The target is a MaoC domain protein dehydratase from Sulfolobaceae: MEYKVGYKFTTKRRTITDADIILFAGLTGDWHPAHLDDIYAKNSIFGKRVAHGFLTLSILQGLLAQHKIVEDIIALLGINNVKFKSPVFVGDTIWSECEITDSRESKSRPNNFIVTIHCIGKKQDNSDVLEYEVIELMKY

The starting binder is a nanobody, numbered sequentially along its chain: QLQLVESGGGLVQAGGSLRLSCTASGSTFIMGWFRQGPGKEREFVAYIVVESGSTYYADSVKGRFTISRDNAKNTLYLQMNSLKSEDTAVYYCAAALFPNDYDTVWGKGTRVTVSS

Computed backbone of the complex, before any changes:
């Protein structure tokens, strides 16, 4: 696959559910009441329980991983410049709009490419929820 | 130390309108309004995300209240239309300074009384 700088694509969408939040808290140990306690959350600036920032990032990365442009991934090398922009709640549908911003052949692995993908996570009202970059080692 | 100063409260007849203001002394990530009626718990009214302009409203005020912000003045507004007696409350400006900030900064409040 050719990894052209400037190539733009959009991932599939996914709706965030209450089960996602509860399972993520159980998996990670992040039990903060902002995510799990309706009484606490109703009195927070958000007005209701909010998804973990890392849950949102994890789901967006999962959607990216399903896209054909990254089908030939060898390794996720890093994540850069993560910025949380809007809260995400149960019932929100999220996806990413992405662009390849760098692509170079690996010096240590000929015919493999180090690809940087810049993504803006969106939700159904078209607002930005998260900005992030992934650096991936890819087969040609 | 972020400070929030509310103004614009007063007495208004049912069906009337009122505009609340809140000036922040510094940068914020999200700003909003809460209210506390007589003998009641403080409840969420609305918020706005500063960078995106994204808004969210409690069901009880949806369609009647509009939250907005003047970025140049660091000033949050709440336009309250079609006021009802159950809207009588002290209205508090609130803010969070950072993304995923668990702390909420509160103003001192401004009183709104809706007479029948």
């Amino acid at each position: 696959m050719e990894y052209k700088v400037g190539y733009k694509f959009t991932t599939k969408r996914r709706t965030i559910t209450d089960a996602d939040i509860i399972l993520f808290a159980g998996l990670t140990g992040d039990w903060h009441p902002a995510h799990l306690d309706d009484i606490y959350a109703k009195n927070s600036i958000f007005g209701k329980r909010v998804a973990h920032g890392f849950l949102t990032l994890s789901i967006l990365q999962g959607l990216l991983a399903q896209h054909k442009i990254v089908e030939d991934i060898i390794a996720l090398l890093g994540i850069n410049n993560v910025k949380f922009k809007s809260p995400v709640f149960v019932g929100d549908t999220i996806w990413s709009e992405c662009e390849i911003t760098d692509s170079r052949e690996s010096k240590s692995r000929p015919n493999n490419f180090i690809v940087t993908i810049h993504c803006i996570g969106k939700k159904q009202d078209n607002s930005d929820v998260l900005e992030y970059e992934v650096i991936e080692l890819m087969k040609y | 130390q972020l400070q929030l100063v509310e103004s614009g409260g007063g007495l208004v007849q049912a069906g009337g309108s009122l505009r609340l203001s809140c000036t922040a002394s510094g940068s914020t990530f999200i700003m909003g309004w809460f209210r506390q009626g007589p003998g009641k718990e403080r409840e969420f009214v609305a918020y706005i995300v500063v960078e995106s302009g994204s808004t969210y409203y409690a069901d009880s005020v949806k369609g009647r209240f509009t939250i907005s912000r003047d970025n140049a003045k660091n000033t949050l507004y709440l336009q309250m239309n079609s006021l009802k007696s159950e809207d009588t409350a002290v209205y508090y400006c609130a803010a969070a300074l950072f993304p995923n900030d668990y702390d909420t900064v509160w103003g001192k409040g401004t009183r709104v009384t809706v007479s029948s």

The site is mostly loops. Target Ile45 and Phe46 form one hydrophobic patch, and target Phe84, Pro87 and Phe89 offer more nonpolar surface. The site's polar side chains include target His32, His35, Lys83, Lys85 and Asp125.

Every structure here is predicted, and every binding outcome is computed from those structures rather than measured. Each candidate is built on the reference, the best design so far. Residues belong to the binder unless marked as the target's.

## Positions 54 and 99

Does Ser54Arg with Pro99Ile enhance binding to the target? No, it reduces predicted binding. In the reference, Ser54 in CDR2 hydrogen-bonds to target Asp125, and Pro99 in CDR3 rests against target Phe84. The candidate cannot be placed reliably, so we have no new contacts to read. Removing proline may loosen CDR3, but we cannot separate the two edits.

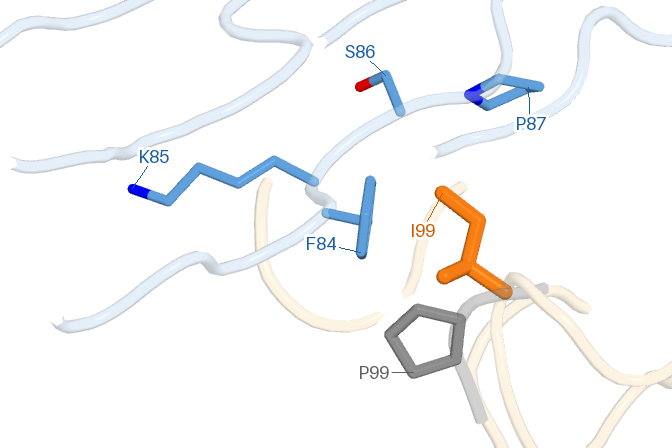
Pro99Ile beside target Phe84 through Pro87, with the old side chain gray, the new one orange and target residues blue. Here and below, any dashes link polar atoms that lie close in one sampled model; some don't hold up in repeat predictions, and the text doesn't count them.

## Positions 54, 99 and 102

If we make Ser54Arg, Pro99Ile and Tyr102His, would you expect a stronger or weaker binder? Weaker, by prediction. Tyr102 in CDR3 lies against target His32 and Ala34 and hydrogen-bonds to target His35. Histidine is shorter and lacks that hydroxyl, but with no dependable pose we cannot see what it does instead. The starting design remains the reference.

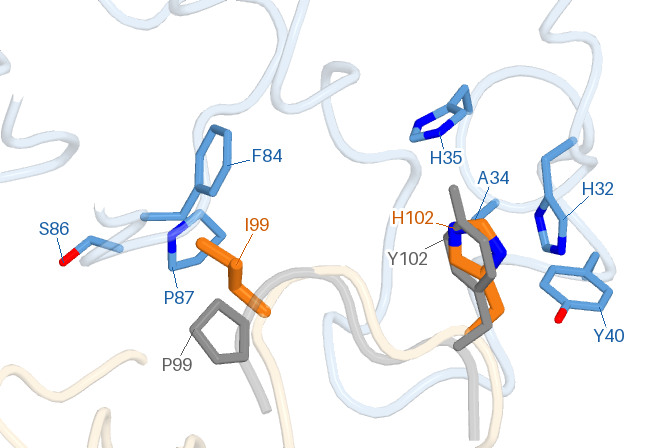
Tyr102His and Pro99Ile near target His32, Ala34, His35 and Phe84.

## Positions 30, 54 and 100

With Ile30Val, Ser54Arg and Asn100Leu, would the binder lose grip? No, its modelled grip tightens. Val30 in CDR1 keeps isoleucine's contacts with target Ile45 and Phe46. Arg54 hydrogen-bonds to the backbone of target Asp125 and reaches target Ser127. Leu100 settles against target Phe84, which asparagine only grazed, plausibly because a nonpolar side chain suits that ring.

Elsewhere the contacts shift, and Glu51 loses its salt bridge to target Lys85. All three edits carry forward and share the credit.

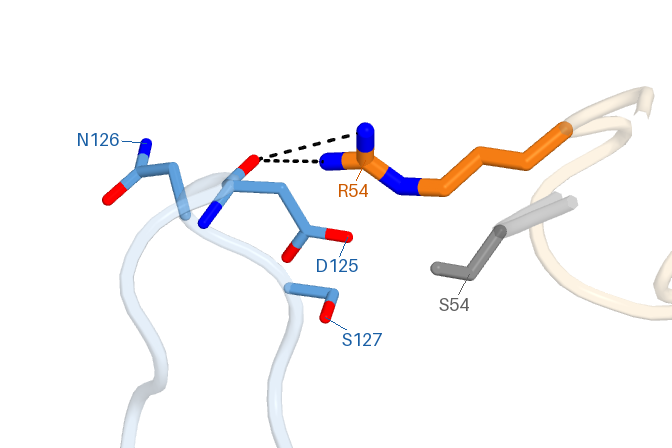
Ser54Arg beside target Asp125, Asn126 and Ser127.

## Positions 102 and 104

Can you tell me whether Tyr102His with Thr104Pro gains or loses affinity? It loses a great deal of predicted affinity. In the reference, Tyr102 holds target His32, Ala34 and His35, while Thr104, late in CDR3, hydrogen-bonds to the backbone of target Ile45. Proline cannot donate a hydrogen bond, which may matter, although the candidate's placement is too uncertain to confirm it.

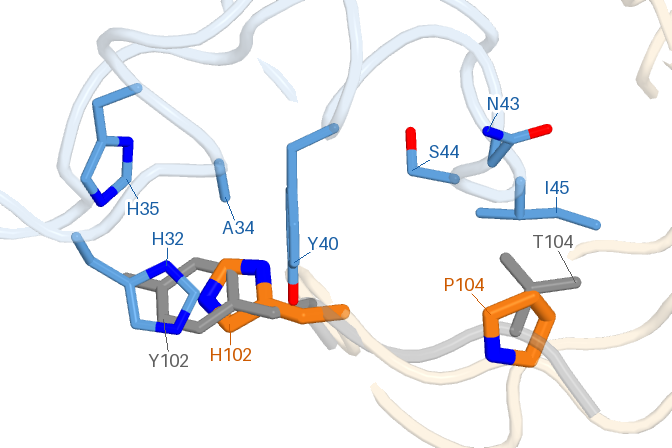
Tyr102His and Thr104Pro near target His32, His35, Ser44 and Ile45.

## Positions 51, 99 and 102

Is the candidate with Glu51Asp, Pro99Ile and Tyr102His worse at binding than the reference? Yes, it is predicted to be far worse. Glu51 in CDR2 has no stable partner at this point, whereas Pro99 lies against target Phe84 and Lys85, and Tyr102 engages both target histidines. No trustworthy pose emerges, so the contacts leave the loss unexplained.

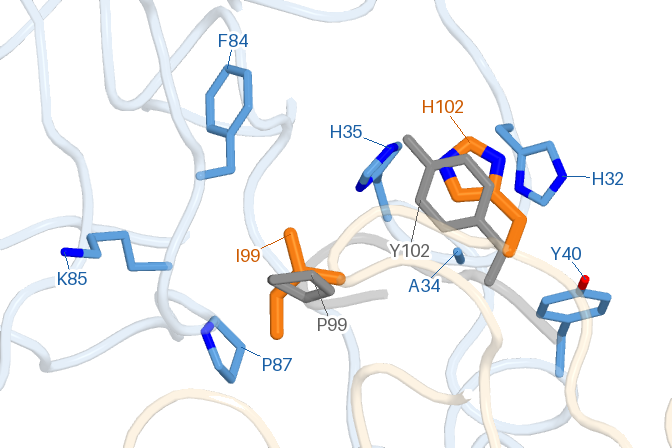
Tyr102His and Pro99Ile near target His32, His35, Phe84 and Lys85.

## Positions 29, 99 and 102

Is Phe29Glu with Pro99Ile and Tyr102His an upgrade over the reference? Yes, a large predicted upgrade. In CDR1, Phe29 gives up packing against target Phe46, Lys85 and Pro87, and Glu29 forms a salt bridge with target Lys83. Ile99 keeps proline's contacts and adds target Ser86. His102 retains only target His32. Meanwhile Phe44, Tyr47 and Ala96 gain contacts with target Phe46, Phe89 and Ile45, respectively.

The same two CDR3 edits fare badly beside Glu51Asp, so their company matters, and the new charge pair may help settle the binder. All three edits enter the reference.

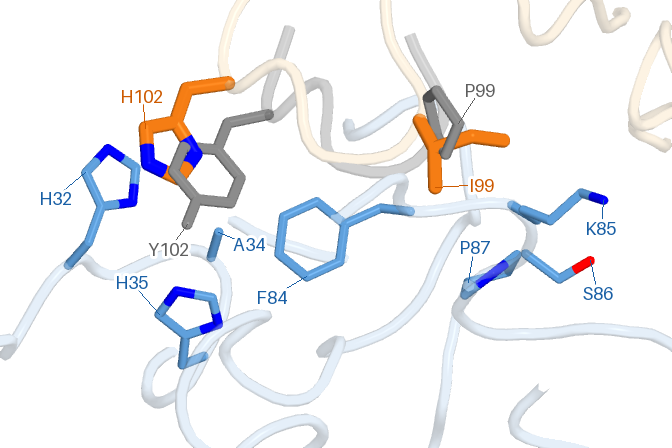
Pro99Ile and Tyr102His near target His32, Phe84, Lys85 and Ser86.

## Positions 30, 47 and 56

Do Val30Leu, Tyr47Met and Tyr56Val enhance binding? No, they reduce computed binding. Leu30 keeps target Ile45 and Phe46 and adds target Pro87. The two tyrosines flank CDR2. Tyr47 presses against target Phe46 and Phe89, whereas methionine makes only glancing contacts, and position 56 stays marginal with either side chain. Losing the broad aromatic face at 47 is a plausible cost.

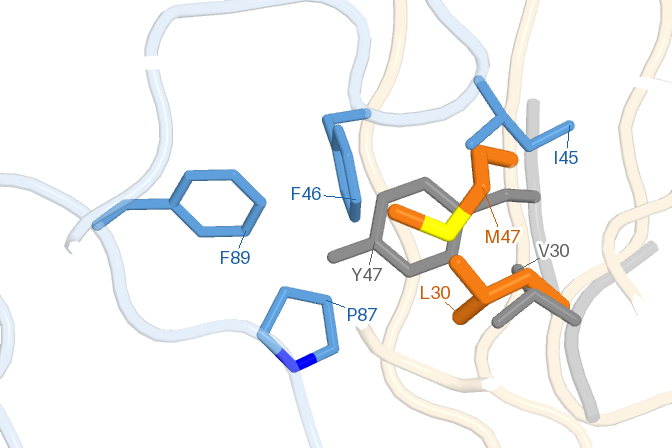
Val30Leu and Tyr47Met beside target Ile45, Phe46, Pro87 and Phe89.

## Positions 47, 56 and 100

Would Tyr47Ala, Tyr56Pro and Leu100Phe give a stronger or weaker binder? Much weaker, the prediction says. Phe100 extends beyond target Phe84 to target Val50 and Gly53, but Ala47 loses both of tyrosine's aromatic partners and merely brushes target Ile45. Pro56 hardly reaches the target and may strain its own backbone. Extra contact at 100 apparently cannot offset the other changes.

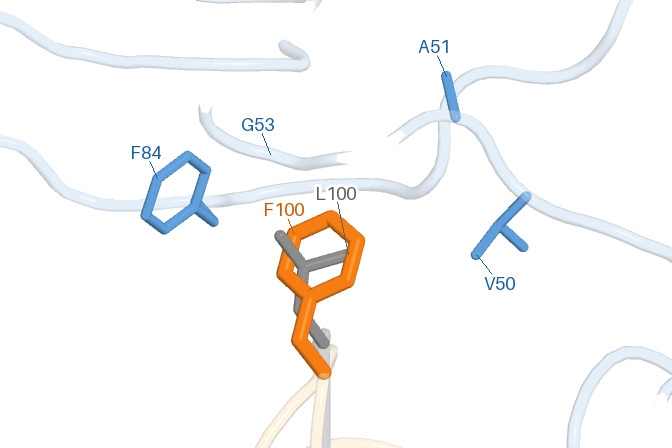
Leu100Phe beside target Val50, Ala51, Gly53 and Phe84.

## Positions 51, 96 and 104

Would the binder lose grip with Glu51Asp, Ala96Leu and Thr104Gln? Yes, its grip is expected to loosen. In this reference Glu51 again forms a salt bridge with target Lys85, and aspartate, one carbon shorter, seems unable to span the gap. In CDR3, Leu96 adds target Phe46, while Gln104 improves on threonine's faint contacts by hydrogen-bonding to the backbone of target Asn43. Against those gains, Phe44 and Tyr47 each lose an aromatic partner.

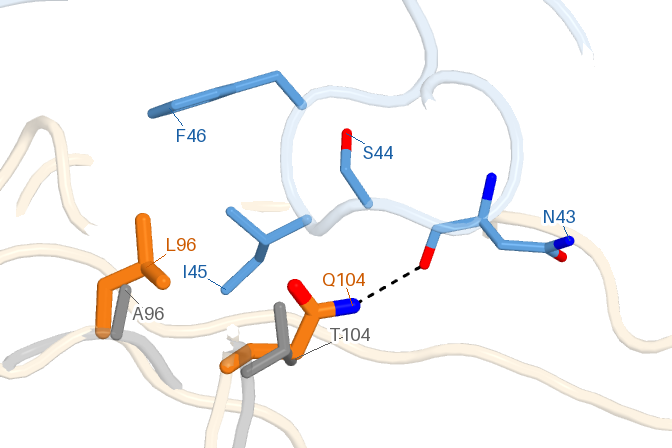
Thr104Gln and Ala96Leu beside target Asn43 through Phe46.

## Positions 29 and 99

Does Glu29Tyr with Ile99Met gain or lose affinity? Its predicted affinity falls sharply. Tyrosine lacks the charge that pairs Glu29 with target Lys83, and methionine puts a flexible chain where branched Ile99 meets target Phe84, Lys85 and Ser86. The lost charge is a reasonable suspect, but there is no reliable pose to check.

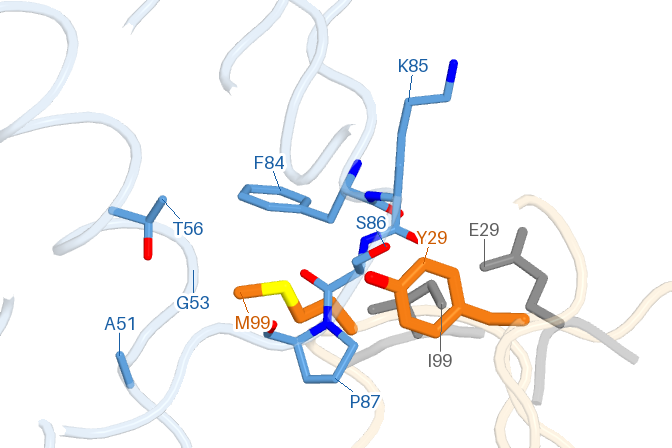
Ile99Met and Glu29Tyr, with target residues including Phe84 through Pro87.

## Positions 54, 96 and 98

Is the candidate with Arg54Asn, Ala96Leu and Phe98Tyr worse at binding than the reference? Yes, far worse as modelled. Arg54 now forms a salt bridge with target Asp125 and lies along target Ser127, while the shorter, neutral asparagine only skims that serine. Leu96 again adds target Phe46 as Tyr47 loses target Phe89. Position 98 in CDR3 has no lasting contact either way, so the missing salt bridge seems the likeliest cost.

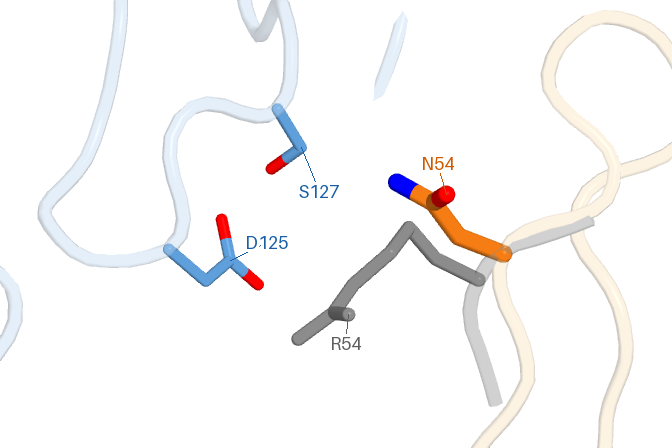
Arg54Asn beside target Asp125 and Ser127.

## Positions 96, 99 and 104

Are Ala96Leu, Ile99Met and Thr104Pro an upgrade? No, they are a predicted downgrade. Met99 touches the same residues as isoleucine, and Pro104 drops threonine's light contact with target Ser44 and Ile45. Once more Leu96 gains target Phe46 while Tyr47 loses target Phe89, which suggests that bulk at 96 nudges the neighbouring interface.

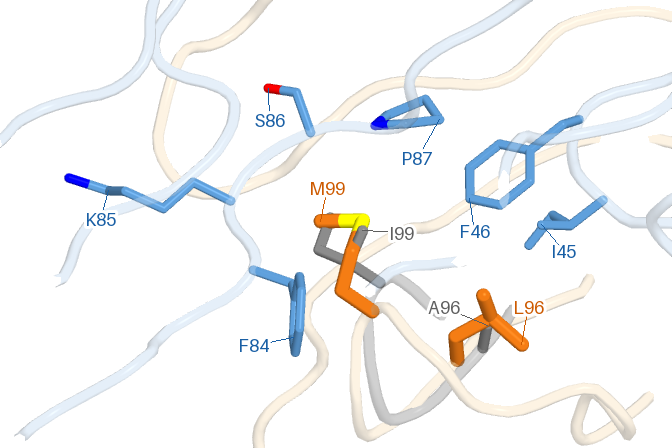
Ile99Met and Ala96Leu near target Ile45, Phe46 and Phe84 through Pro87.

## Positions 29, 96 and 99

Do Glu29Ala, Ala96Leu and Ile99Met enhance binding? No, modelled binding declines. Ala29 cannot keep the salt bridge to target Lys83, while Leu96 and Met99 make the same contacts as in the previous candidate. Framework Phe44 comes away from target Phe46 and Gly47, and Tyr47 from target Phe89. Both the missing charge and the disturbed packing may contribute.

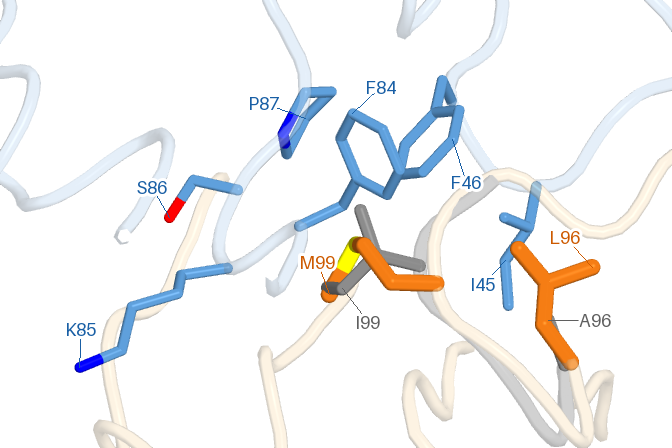
Ile99Met and Ala96Leu with target Ile45, Phe46, Phe84 and Ser86.

## Positions 99 and 102

With Ile99Val and His102Tyr, would you call the binder stronger or weaker? Neither, since predicted binding is comparable. Valine, branched like isoleucine, preserves the contacts with target Phe84, Lys85 and Ser86. Tyrosine regains target Ala34 and the hydrogen bond to target His35, without net benefit. Either both edits matter little or they cancel, and the reference stands.

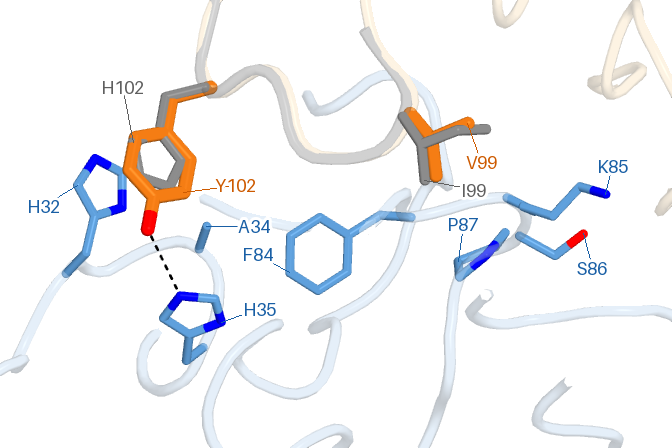
Ile99Val and His102Tyr near target His32, Ala34, His35 and Phe84.

## Positions 29, 49 and 104

Would Glu29Gly, Val49Ile and Thr104Pro cost the binder grip? Yes, its computed grip loosens. Glycine has no side chain to offer target Lys83. Ile49 in CDR2 adds a faint touch of target Phe46 to valine's light contacts, and Pro104 only grazes target Ile45. Tyr47 and Ala96 also lose packing. Removing Glu29 again accompanies a loss, though it is never tested alone.

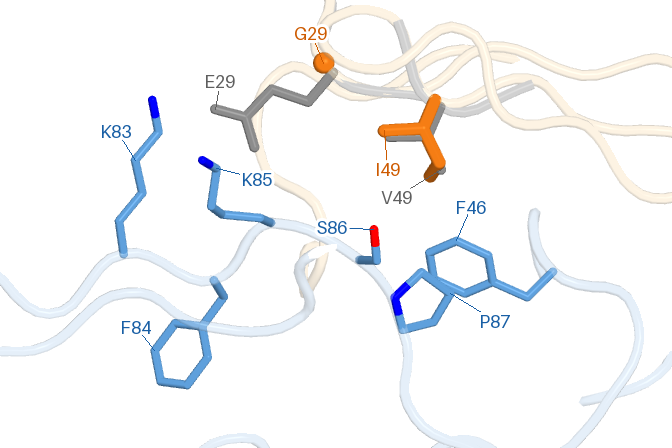
Val49Ile and Glu29Gly near target Phe46, Lys83, Lys85 and Pro87.

## Positions 49 and 55

Can you tell me whether Val49Ile with Thr55Ala gains or loses affinity? It gains predicted affinity. Ile49 brushes target Phe46, Lys85 and Pro87, where valine brushed target Lys85, Ser86 and Pro87. Position 55, also in CDR2, has no stable contact before or after. Nearby, Tyr56 gains a hydrogen bond to target Asp125, while Tyr47 loses target Phe89. The edited residues' own contacts explain little, so a small shift of CDR2 may be responsible. Both edits are kept.

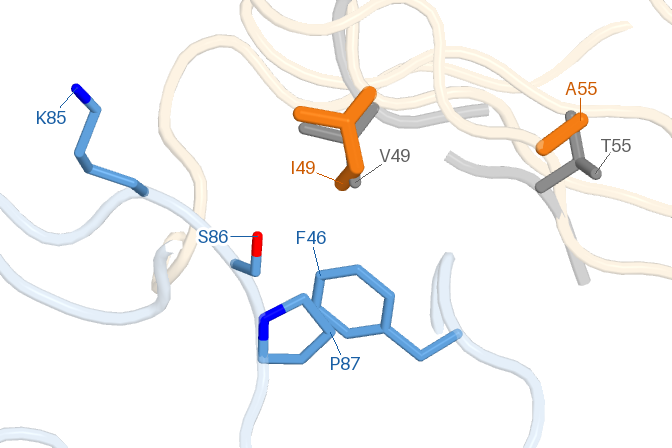
Val49Ile and Thr55Ala with target Phe46, Lys85, Ser86 and Pro87.

## What the target wants

The best design carries Phe29Glu, Ile30Val, Val49Ile, Ser54Arg, Thr55Ala, Pro99Ile, Asn100Leu and Tyr102His. Its interface is modelled with confidence, and it is predicted to bind far better than the starting nanobody.

Its sequence is: QLQLVESGGGLVQAGGSLRLSCTASGSTEVMGWFRQGPGKEREFVAYIIVESGRAYYADSVKGRFTISRDNAKNTLYLQMNSLKSEDTAVYYCAAALFILDHDTVWGKGTRVTVSS

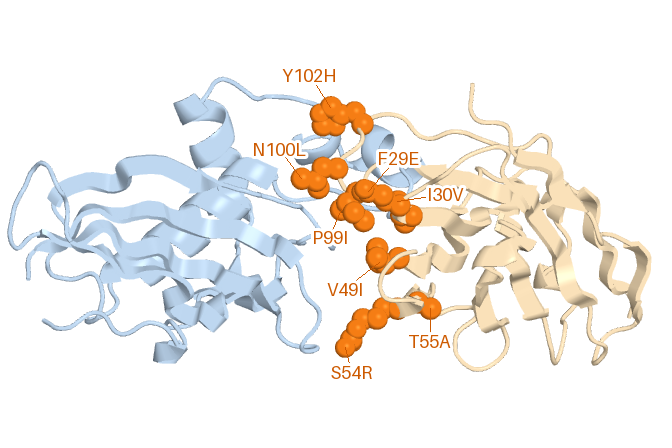
The final complex, with the target pale blue, the binder pale orange and side chains that differ from the start as orange spheres.

The predictions favor nonpolar cover in two places. Val30, Phe34, Phe44, an aromatic Tyr47 and a small Ala96 surround target Ile45 and Phe46. Leu100 and a branched side chain at 99 cover target Phe84, although Ile99 succeeds only in designs that also carry Glu29. Histidine or tyrosine at 102 can meet target His32.

Around this packing, they favor long charged side chains: Arg54 by target Asp125, Glu51 by target Lys85, and Glu29, though its salt bridge to target Lys83 is not among the final contacts. Tyr56 and Thr104 supply hydrogen bonds.

They disfavor candidates that remove the ring at 47 or the charge at 29 or 54, shorten Glu51, or put leucine at 96 or proline at 104. Since the edits always come in groups, each of these preferences is an inference.